Student: This site, on a predicted NTP pyrophosphohydrolase from Rikenellaceae, combines a strand edge with a largely hydrophobic surface beside it. How does a 68-residue minibinder satisfy the backbone's hydrogen bonds while also covering the greasy side chains?

The target sequence is: MRKVYYLDNVVAFGTSQECASLSAPAEASWLVIDAGALDAGAGIMLGLTNLQRIFETAKSVAFVSPTQEDADRFFAEFASQFVPIEAGGGLVASPRGEVLMIFRNGRWDLPKGKLEPGEEIAQCAVREVEEECGIAGLELGKLLTRTYHLYELRGKWILKRTTWYAMANDGAGELVPQAEEGITDIRWIAPDNLHFYVENTYPTIREVFAAAKKG

The starting binder is: REIPEKLRELLFFALSLFRFDPEGPDITVVEFDGDGNVLRYTVIDNDKKAIKFTINDDGTIRVKIVEL

Backbone model:
């Protein structure tokens, strides 16, 4: 199931089986739309404008398709209306189970950044962690998940897909915030304290932590 | 009986997205529980398509589009 985040809202694209286990966020309910009878091109007609109208009614919306192929097609049609950006990021752990987090724009976040021309996404993820945190000696681990979010930049609507990897680091090096990226603090977060930081983060980042737990 | 306000925006969305008749639907059926709360809300478009809204106990709203 693909979840696309937009401000406080989420739109999901999946199958009946995937959506049967949806649980509402605390005090919020899902609007579930069975998309099985949709014509070709319905994902294009959905668009941001219609989605914003739906979000006035429900903060969480799921489109349910009969098959994964139909769900993928509907998502691809929806996504085709936006400027695509690929990004890579890392969930970095120390041998003591500490997690590397950055503080940016008033929230705790994971290090990530945009894919460069000619770069593979795994290389991008490592490079961005090294650049944003001023560290070296990262060990690349498994792919954790991919997250999607919509935002507006200079009159264009961007759908950013971030590919997230597990990473390891010895935790011994000095942390150097990349100030030109708006990063004002970086910390190794001890496991006992992690929940305080996860509470002050983005929904996409909470999905990365959830994917790591399944691990 | 009038469509609950919350469901009016969903109806407008469904008419535009699922290509229902722009002149609007012919028939509206509302089902209530024993306490008077809406359980189900069905809109039929000129005997062509139906939009079924089901309100679950957890507050989740399910919309199903069917060909007639």
């Amino acid at each position: 199931m693909r979840k696309v985040y937009y401000l406080d809202n989420v739109v999901a694209f999946g199958t009946s089986q995937e959506c049967a286990s949806l649980s509402a966020p605390a005090e919020a309910s899902w609007l579930v739309i069975d998309a099985g009878a949709l014509d070709a091109g319905a994902g294009i007609m959905l668009g941001l404008t219609n989605l914003q109208r739906i979000f006035e009614t429900a903060k969480s919306v799921a489109f349910v398709s009969p098959t994964q192929e139909d769900a993928d097609r509907f998502f691809a049609e929806f996504a085709s209306q936006f400027v695509p950006i690929e990004a890579g990021g890392g969930l970095v752990a120390s041998p003591r189970g500490e997690v590397l987090m950055i503080f940016r724009n008033g929230r705790w976040d994971l290090p990530k950044g945009k894919l460069e021309p000619g770069e593979e996404i795994a290389q991008c993820a490592v490079r961005e962690v090294e650049e944003e945190c001023g560290i070296a000696g990262l060990e690349l681990g498994k792919l954790l998940t991919r997250t999607y979010h919509l935002y507006e930049l200079r009159g264009k609507w961007i759908l950013k897909r971030t590919t997230w990897y597990a990473m390891a680091n010895d935790g011994a090096g000095e942390l150097v915030p990349q100030a030109e990226e708006g990063i004002t603090d970086i910390r190794w977060i001890a496991p006992d304290n992690l929940h305080f930081y996860v509470e002050n983060t983005y929904p996409t980042i909470r999905e990365v932590f959830a994917a790591a737990k399944k691990g | 009986r009038e469509i609950p306000e919350k469901l009016r925006e969903l109806l407008f969305f469904a008419l535009s997205l699922f290509r229902f008749d722009p002149e609007g639907p012919d028939i509206t059926v509302v089902e209530f529980d024993g306490d008077g709360n809406v359980l189900r809300y069905t809109v039929i478009d000129n005997d062509k398509k139906a939009i079924k809204f089901t309100i679950n106990d957890d507050g989740t709203i399910r919309v199903k589009i069917v060909e007639l």

Tutor: The binder lays its fourth strand along target W30 to D34, and its first helix against target residues including L31, I33, L46 and I54. Every structure and outcome here is a computational prediction, judged at the interface, with nothing measured. Each mutant is built on and compared with the reference, the best design so far.

Student: What does F13P/R62A do?

Tutor: In the binder's helix, F13 lies against target I33, L46, N50 and I54, while R62 on its strand touches target V32. Predicted affinity falls, and the mutant has no reliable placement on the target. Proline removes the aromatic ring and lacks the backbone NH that a helix needs, so it is the likelier cause, though the two substitutions are not separated.

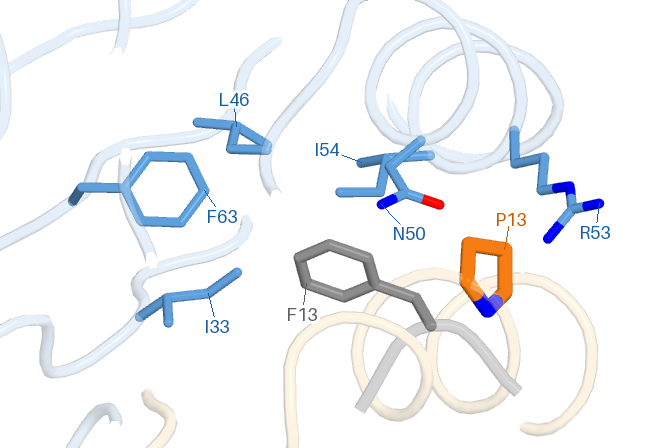
Binder F13P near target I33, L46, N50 and I54, with the old side chain gray, the new one orange and target residues blue. In every panel, a dashed line is a polar contact in that particular model; only those that persist from model to model count as bonds in the text.

Student: And L17Y/R62M?

Tutor: Binder L17 reaches from the helix to target A42 and F63, and binder R62 rests on target V32. This pair lowers predicted affinity and leaves the binding arrangement uncertain. Tyrosine may be too bulky here, and its hydroxyl would be costly to bury without a partner.

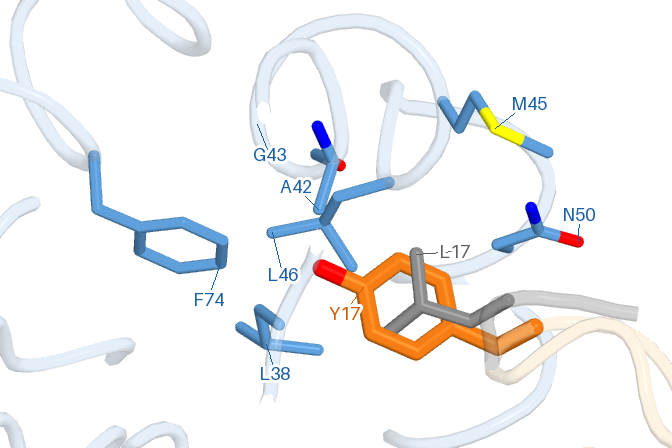
Binder L17Y, overlaid on the earlier pose, near target L38, A42, M45 and L46.

Student: How does L10F/T60M fare?

Tutor: The binder's helix residue L10 touches target L31, and its strand residue T60 touches target W30. Predicted affinity falls, with no dependable pose from which to read contacts. Phenylalanine might crowd the helix against the target, while methionine gives up the beta-branching that suits threonine to a strand.

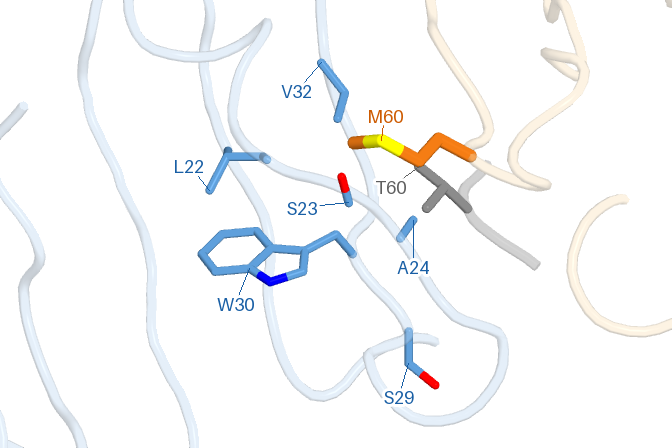
Binder T60M beside target S29, W30 and V32.

Student: What about I61F/R62K, both on the strand?

Tutor: Binder I61 makes backbone hydrogen bonds with target W30 and V32 and leans on target L31, while its neighbor R62 meets target V32. Predicted affinity falls, so the starting design is still the reference. The mutant cannot be placed with confidence. Since lysine keeps the positive charge, the stronger suspect is a ring too large for position 61.

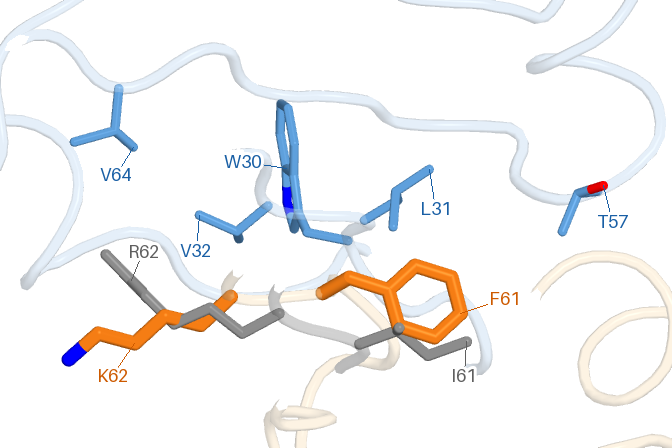
Binder I61F/R62K, overlaid on the earlier pose, near target W30, L31 and V32.

Student: What happens with I61V/I65M?

Tutor: Binder I61 has those same contacts, and I65, farther along the strand, only grazes target A37. Predicted affinity rises, and this mutant becomes the reference. Binder V61 keeps the backbone pairing and the contact with target L31, while binder M65 settles against target A37. The helix gains too, with binder L10 reaching target I54 and binder L17 reaching target I33. The smaller valine may let the helix seat better, or methionine's reach may supply the gain.

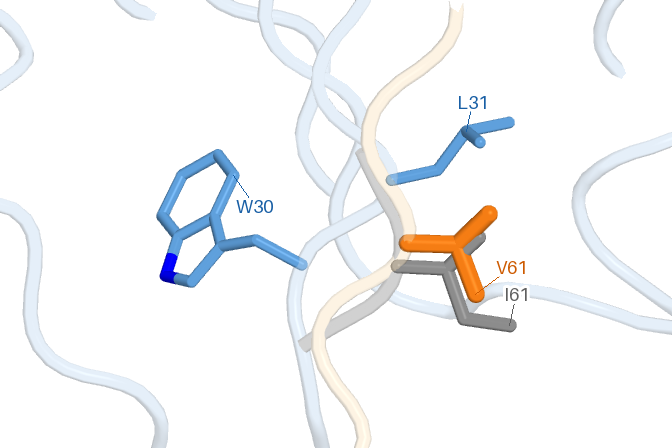
Binder I61V next to target W30 and L31.

Student: And K6R/S16M, on the helix?

Tutor: Binder K6 rests against target T57, and binder S16 hardly reaches target M45. There is a rise in predicted affinity, and both substitutions carry forward. Binder M16 lies against target M45 and N50, whereas binder R6 only brushes target T57, and binder L17 loses a contact with target L38. The likely benefit is a long, flexible methionine covering surface that serine is too short to reach, although it is not tested alone.

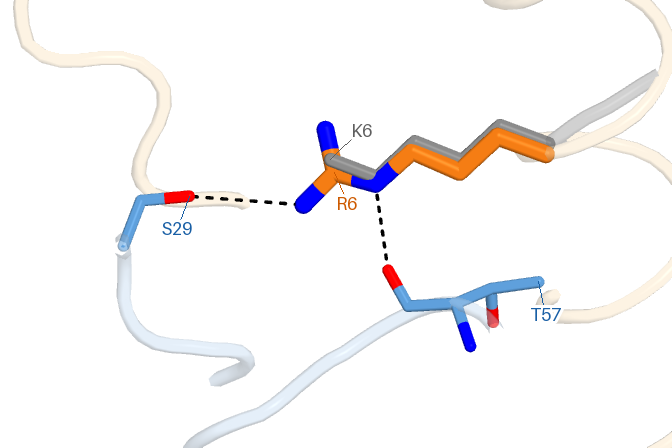
Binder K6R near target S29 and T57.

Student: What comes of L17N/T60S?

Tutor: In the reference, binder L17 touches target I33 and F63, and binder T60 touches target W30. Predicted affinity falls sharply, and no trustworthy pose emerges. Asparagine puts a polar amide among hydrocarbons, probably shedding water without gaining hydrogen bonds in return. Serine may also support the strand less well than threonine.

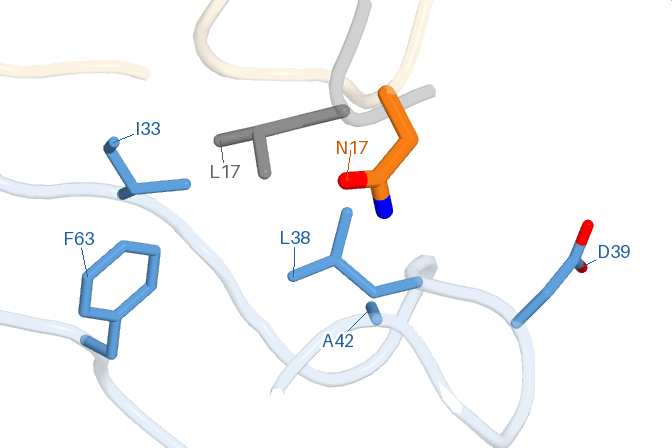
Binder L17N, overlaid on the earlier pose, near target I33, L38 and F63.

Student: How about L17F/V61T?

Tutor: Binder L17 again starts against target I33 and F63, and binder V61 pairs with target W30 and V32 while touching L31. The result is a fall in predicted affinity. Binder F17 contacts target L38, F63 and F74, and T61 keeps valine's contacts, but binder L10, F13 and M16 lose target I54, L31 and M45, respectively. The ring may find room by shifting the rest of the helix, a reminder to look beyond the substituted residue. Threonine's hydroxyl beside target L31 could also cost something.

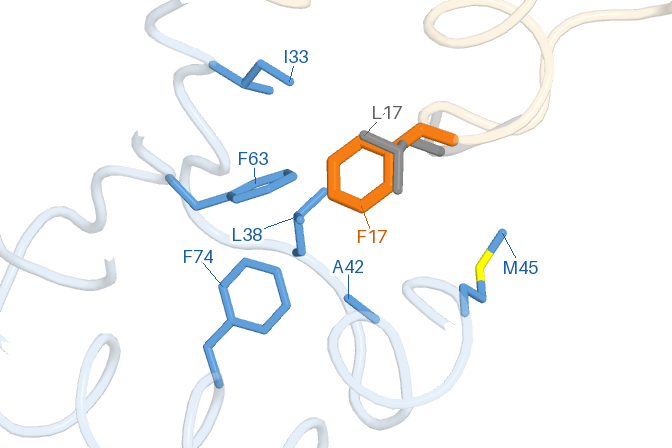
Binder L17F among target I33, L38, F63 and F74.

Student: What does P25I/I44V change?

Tutor: Binder P25 is in a loop and I44 in its second strand, and neither has a lasting contact with the target. Predicted affinity is about the same, so the reference stays. The new residues also lie outside the interface, which probably explains the lack of effect.

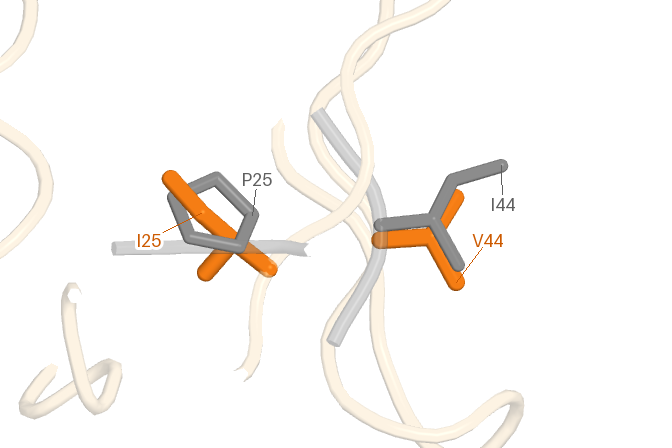
Binder P25I/I44V, with no target residue near enough to draw.

Student: And L10I/R19K?

Tutor: Binder L10 touches target L31 and I54. Binder R19, in the loop after the helix, lies against target D39 and M45 and forms a salt bridge with that aspartate. Predicted affinity rises greatly, making this the reference. Binder I10 touches target L31 and T57, K19 keeps arginine's contacts and salt bridge, and binder F13 trades target I33 for F63. Isoleucine branches closer to the backbone than leucine and may adjust how the helix sits, but these contacts do not fully explain so large a gain or assign it to either substitution.

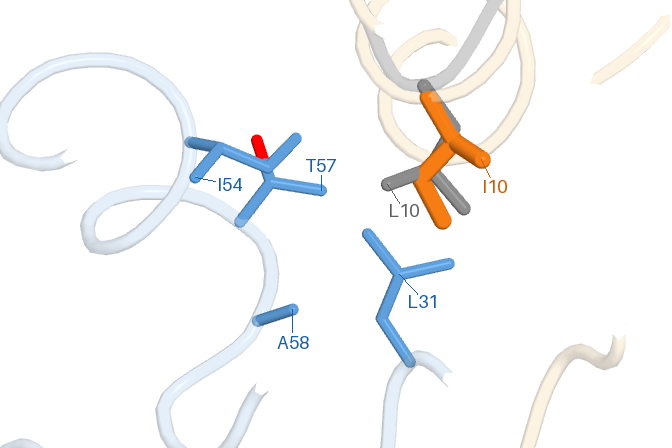
Binder L10I near target L31, I54 and T57.

Student: What is the effect of I3L/K64R?

Tutor: Binder I3, in a loop, makes no consistent target contact, and K64 on the binder's strand touches target D34. Predicted affinity holds roughly level, and neither substitution is kept. Binder L3 remains unengaged and R64 still touches target D34, so these conservative swaps seem to offer the target nothing new.

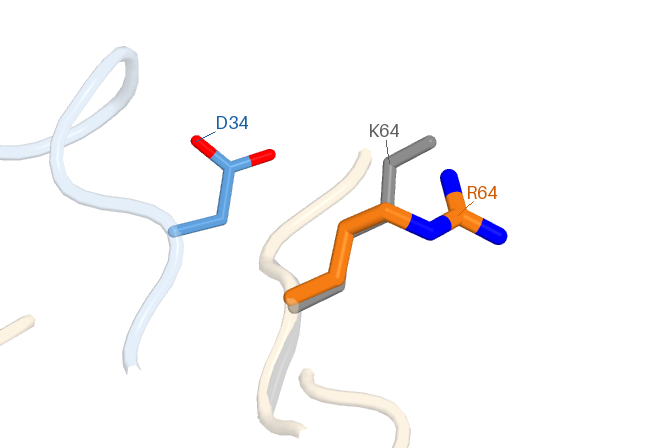
Binder K64R beside target D34.

Student: What about F18Y/T28I?

Tutor: Binder F18, at the helix's end, nestles against target I33, A37 and L38, while T28 in the binder's first strand is off the interface. Predicted affinity falls steeply. Neither new residue holds a contact with the target, and binder I10 loses target T57. Tyrosine adds only a hydroxyl, but this nonpolar patch may have neither room nor a partner for it. An effect of T28I on the binder's fold cannot be excluded.

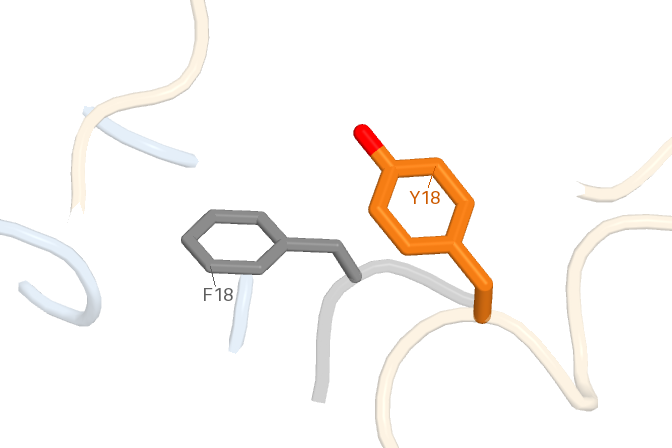
Binder F18Y, with the old binder overlaid on the new pose and no target residue close enough to draw.

Student: How does K19N/R62W do?

Tutor: Binder K19 has the salt bridge to target D39 and touches target M45, and binder R62 touches target V32. Predicted affinity is essentially unchanged, and the reference stands. Binder N19 only skims target D39, while binder W62 contacts target C19 and V32. Either the salt bridge is worth little, or tryptophan's added contact offsets its loss. Arginine also appears dispensable at 62, which suggests that the earlier losses involving that position owe more to the accompanying substitutions.

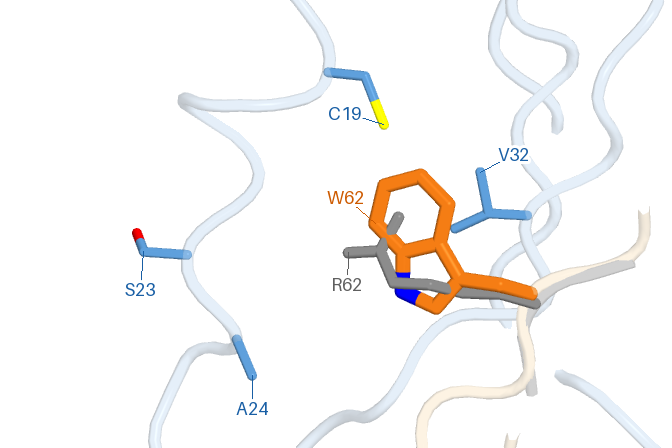
Binder R62W near target C19, S23, A24 and V32.

Student: And M16F/F18L?

Tutor: Binder M16 covers target M45 and N50, and binder F18 covers target I33, A37 and L38. A large fall in predicted affinity follows, with the binder's position unresolved. A rigid ring may not fit where methionine can bend, and leucine may underfill the space that phenylalanine occupies. Either or both could be responsible.

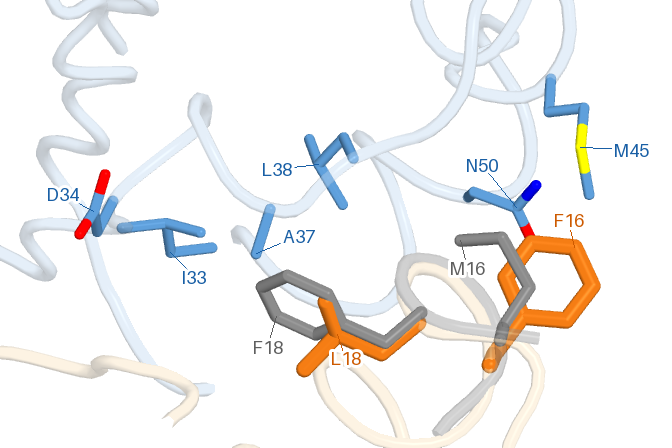
Binder M16F/F18L near target I33, A37, L38, M45 and N50.

Student: What does K19Y/V63R do?

Tutor: Binder K19 engages target D39 and M45. Binder V63 forms backbone hydrogen bonds with target V32 and D34, its side chain against target I33. Predicted affinity falls a long way, and the modelled complex is too uncertain to read. Because the K19N/R62W mutant tolerates losing the salt bridge, the likelier trouble is a long, charged arginine in a hydrophobic spot on the paired strand, though tyrosine's bulk may contribute.

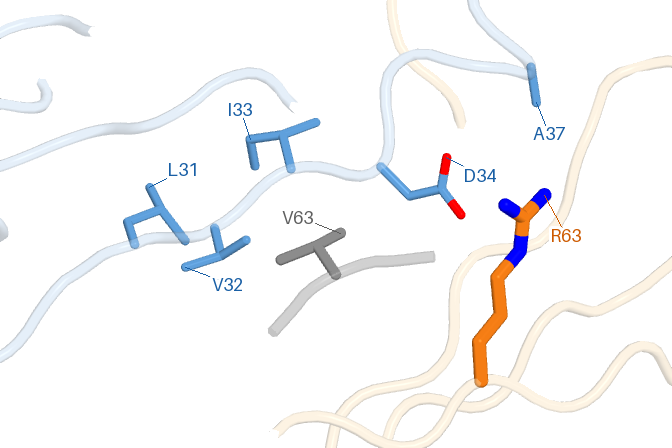
Binder V63R, overlaid on the earlier pose, near target V32, I33 and D34.

Student: Which design comes out best overall?

Tutor: The one carrying K6R/L10I/S16M/R19K/I61V/I65M. Its predicted affinity is far above that of the start, and its interface is modelled with confidence.

Its sequence is: REIPERLREILFFALMLFKFDPEGPDITVVEFDGDGNVLRYTVIDNDKKAIKFTINDDGTVRVKMVEL

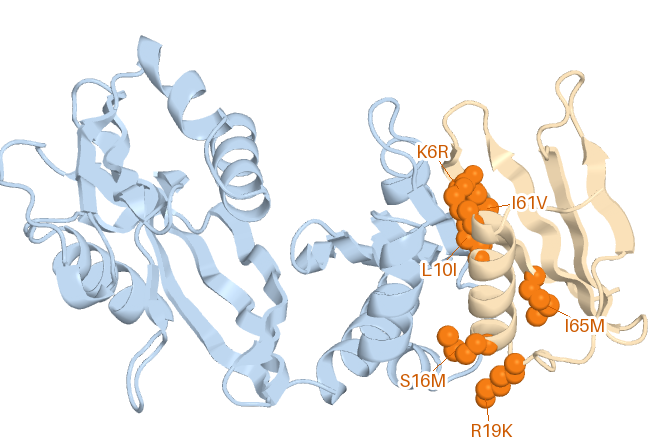
The whole final complex, with the target pale blue, the binder pale orange and side chains that differ from the start as orange spheres.

Student: So what does this target want from a binder?

Tutor: The predictions favor a paired strand beside a closely fitted hydrophobic helix, though with substitutions made in pairs, the preference at any one position is an inference. On the strand, binder positions 61 and 63 hydrogen-bond to the backbone of target W30, V32 and D34, and small, nonpolar, beta-branched valines suit them. They are flanked by threonine at 60, against target W30, and methionine at 65, against target A37.

On the binder's helix, the favored set is isoleucine at 10, phenylalanine at 13 and 18, flexible methionine at 16 and leucine at 17, together covering target L31, I33, L38, M45, L46, I54 and F63. Lysine at binder position 19 pairs with target D39, though that charge may be replaceable, and binder positions 62 and 64 allow some variety.

The predictions argue against proline within the binder's helix, aromatic rings at 10, 16, 17 or 61, a smaller side chain at 18, and polar or charged groups at 17, 18, 61 or 63.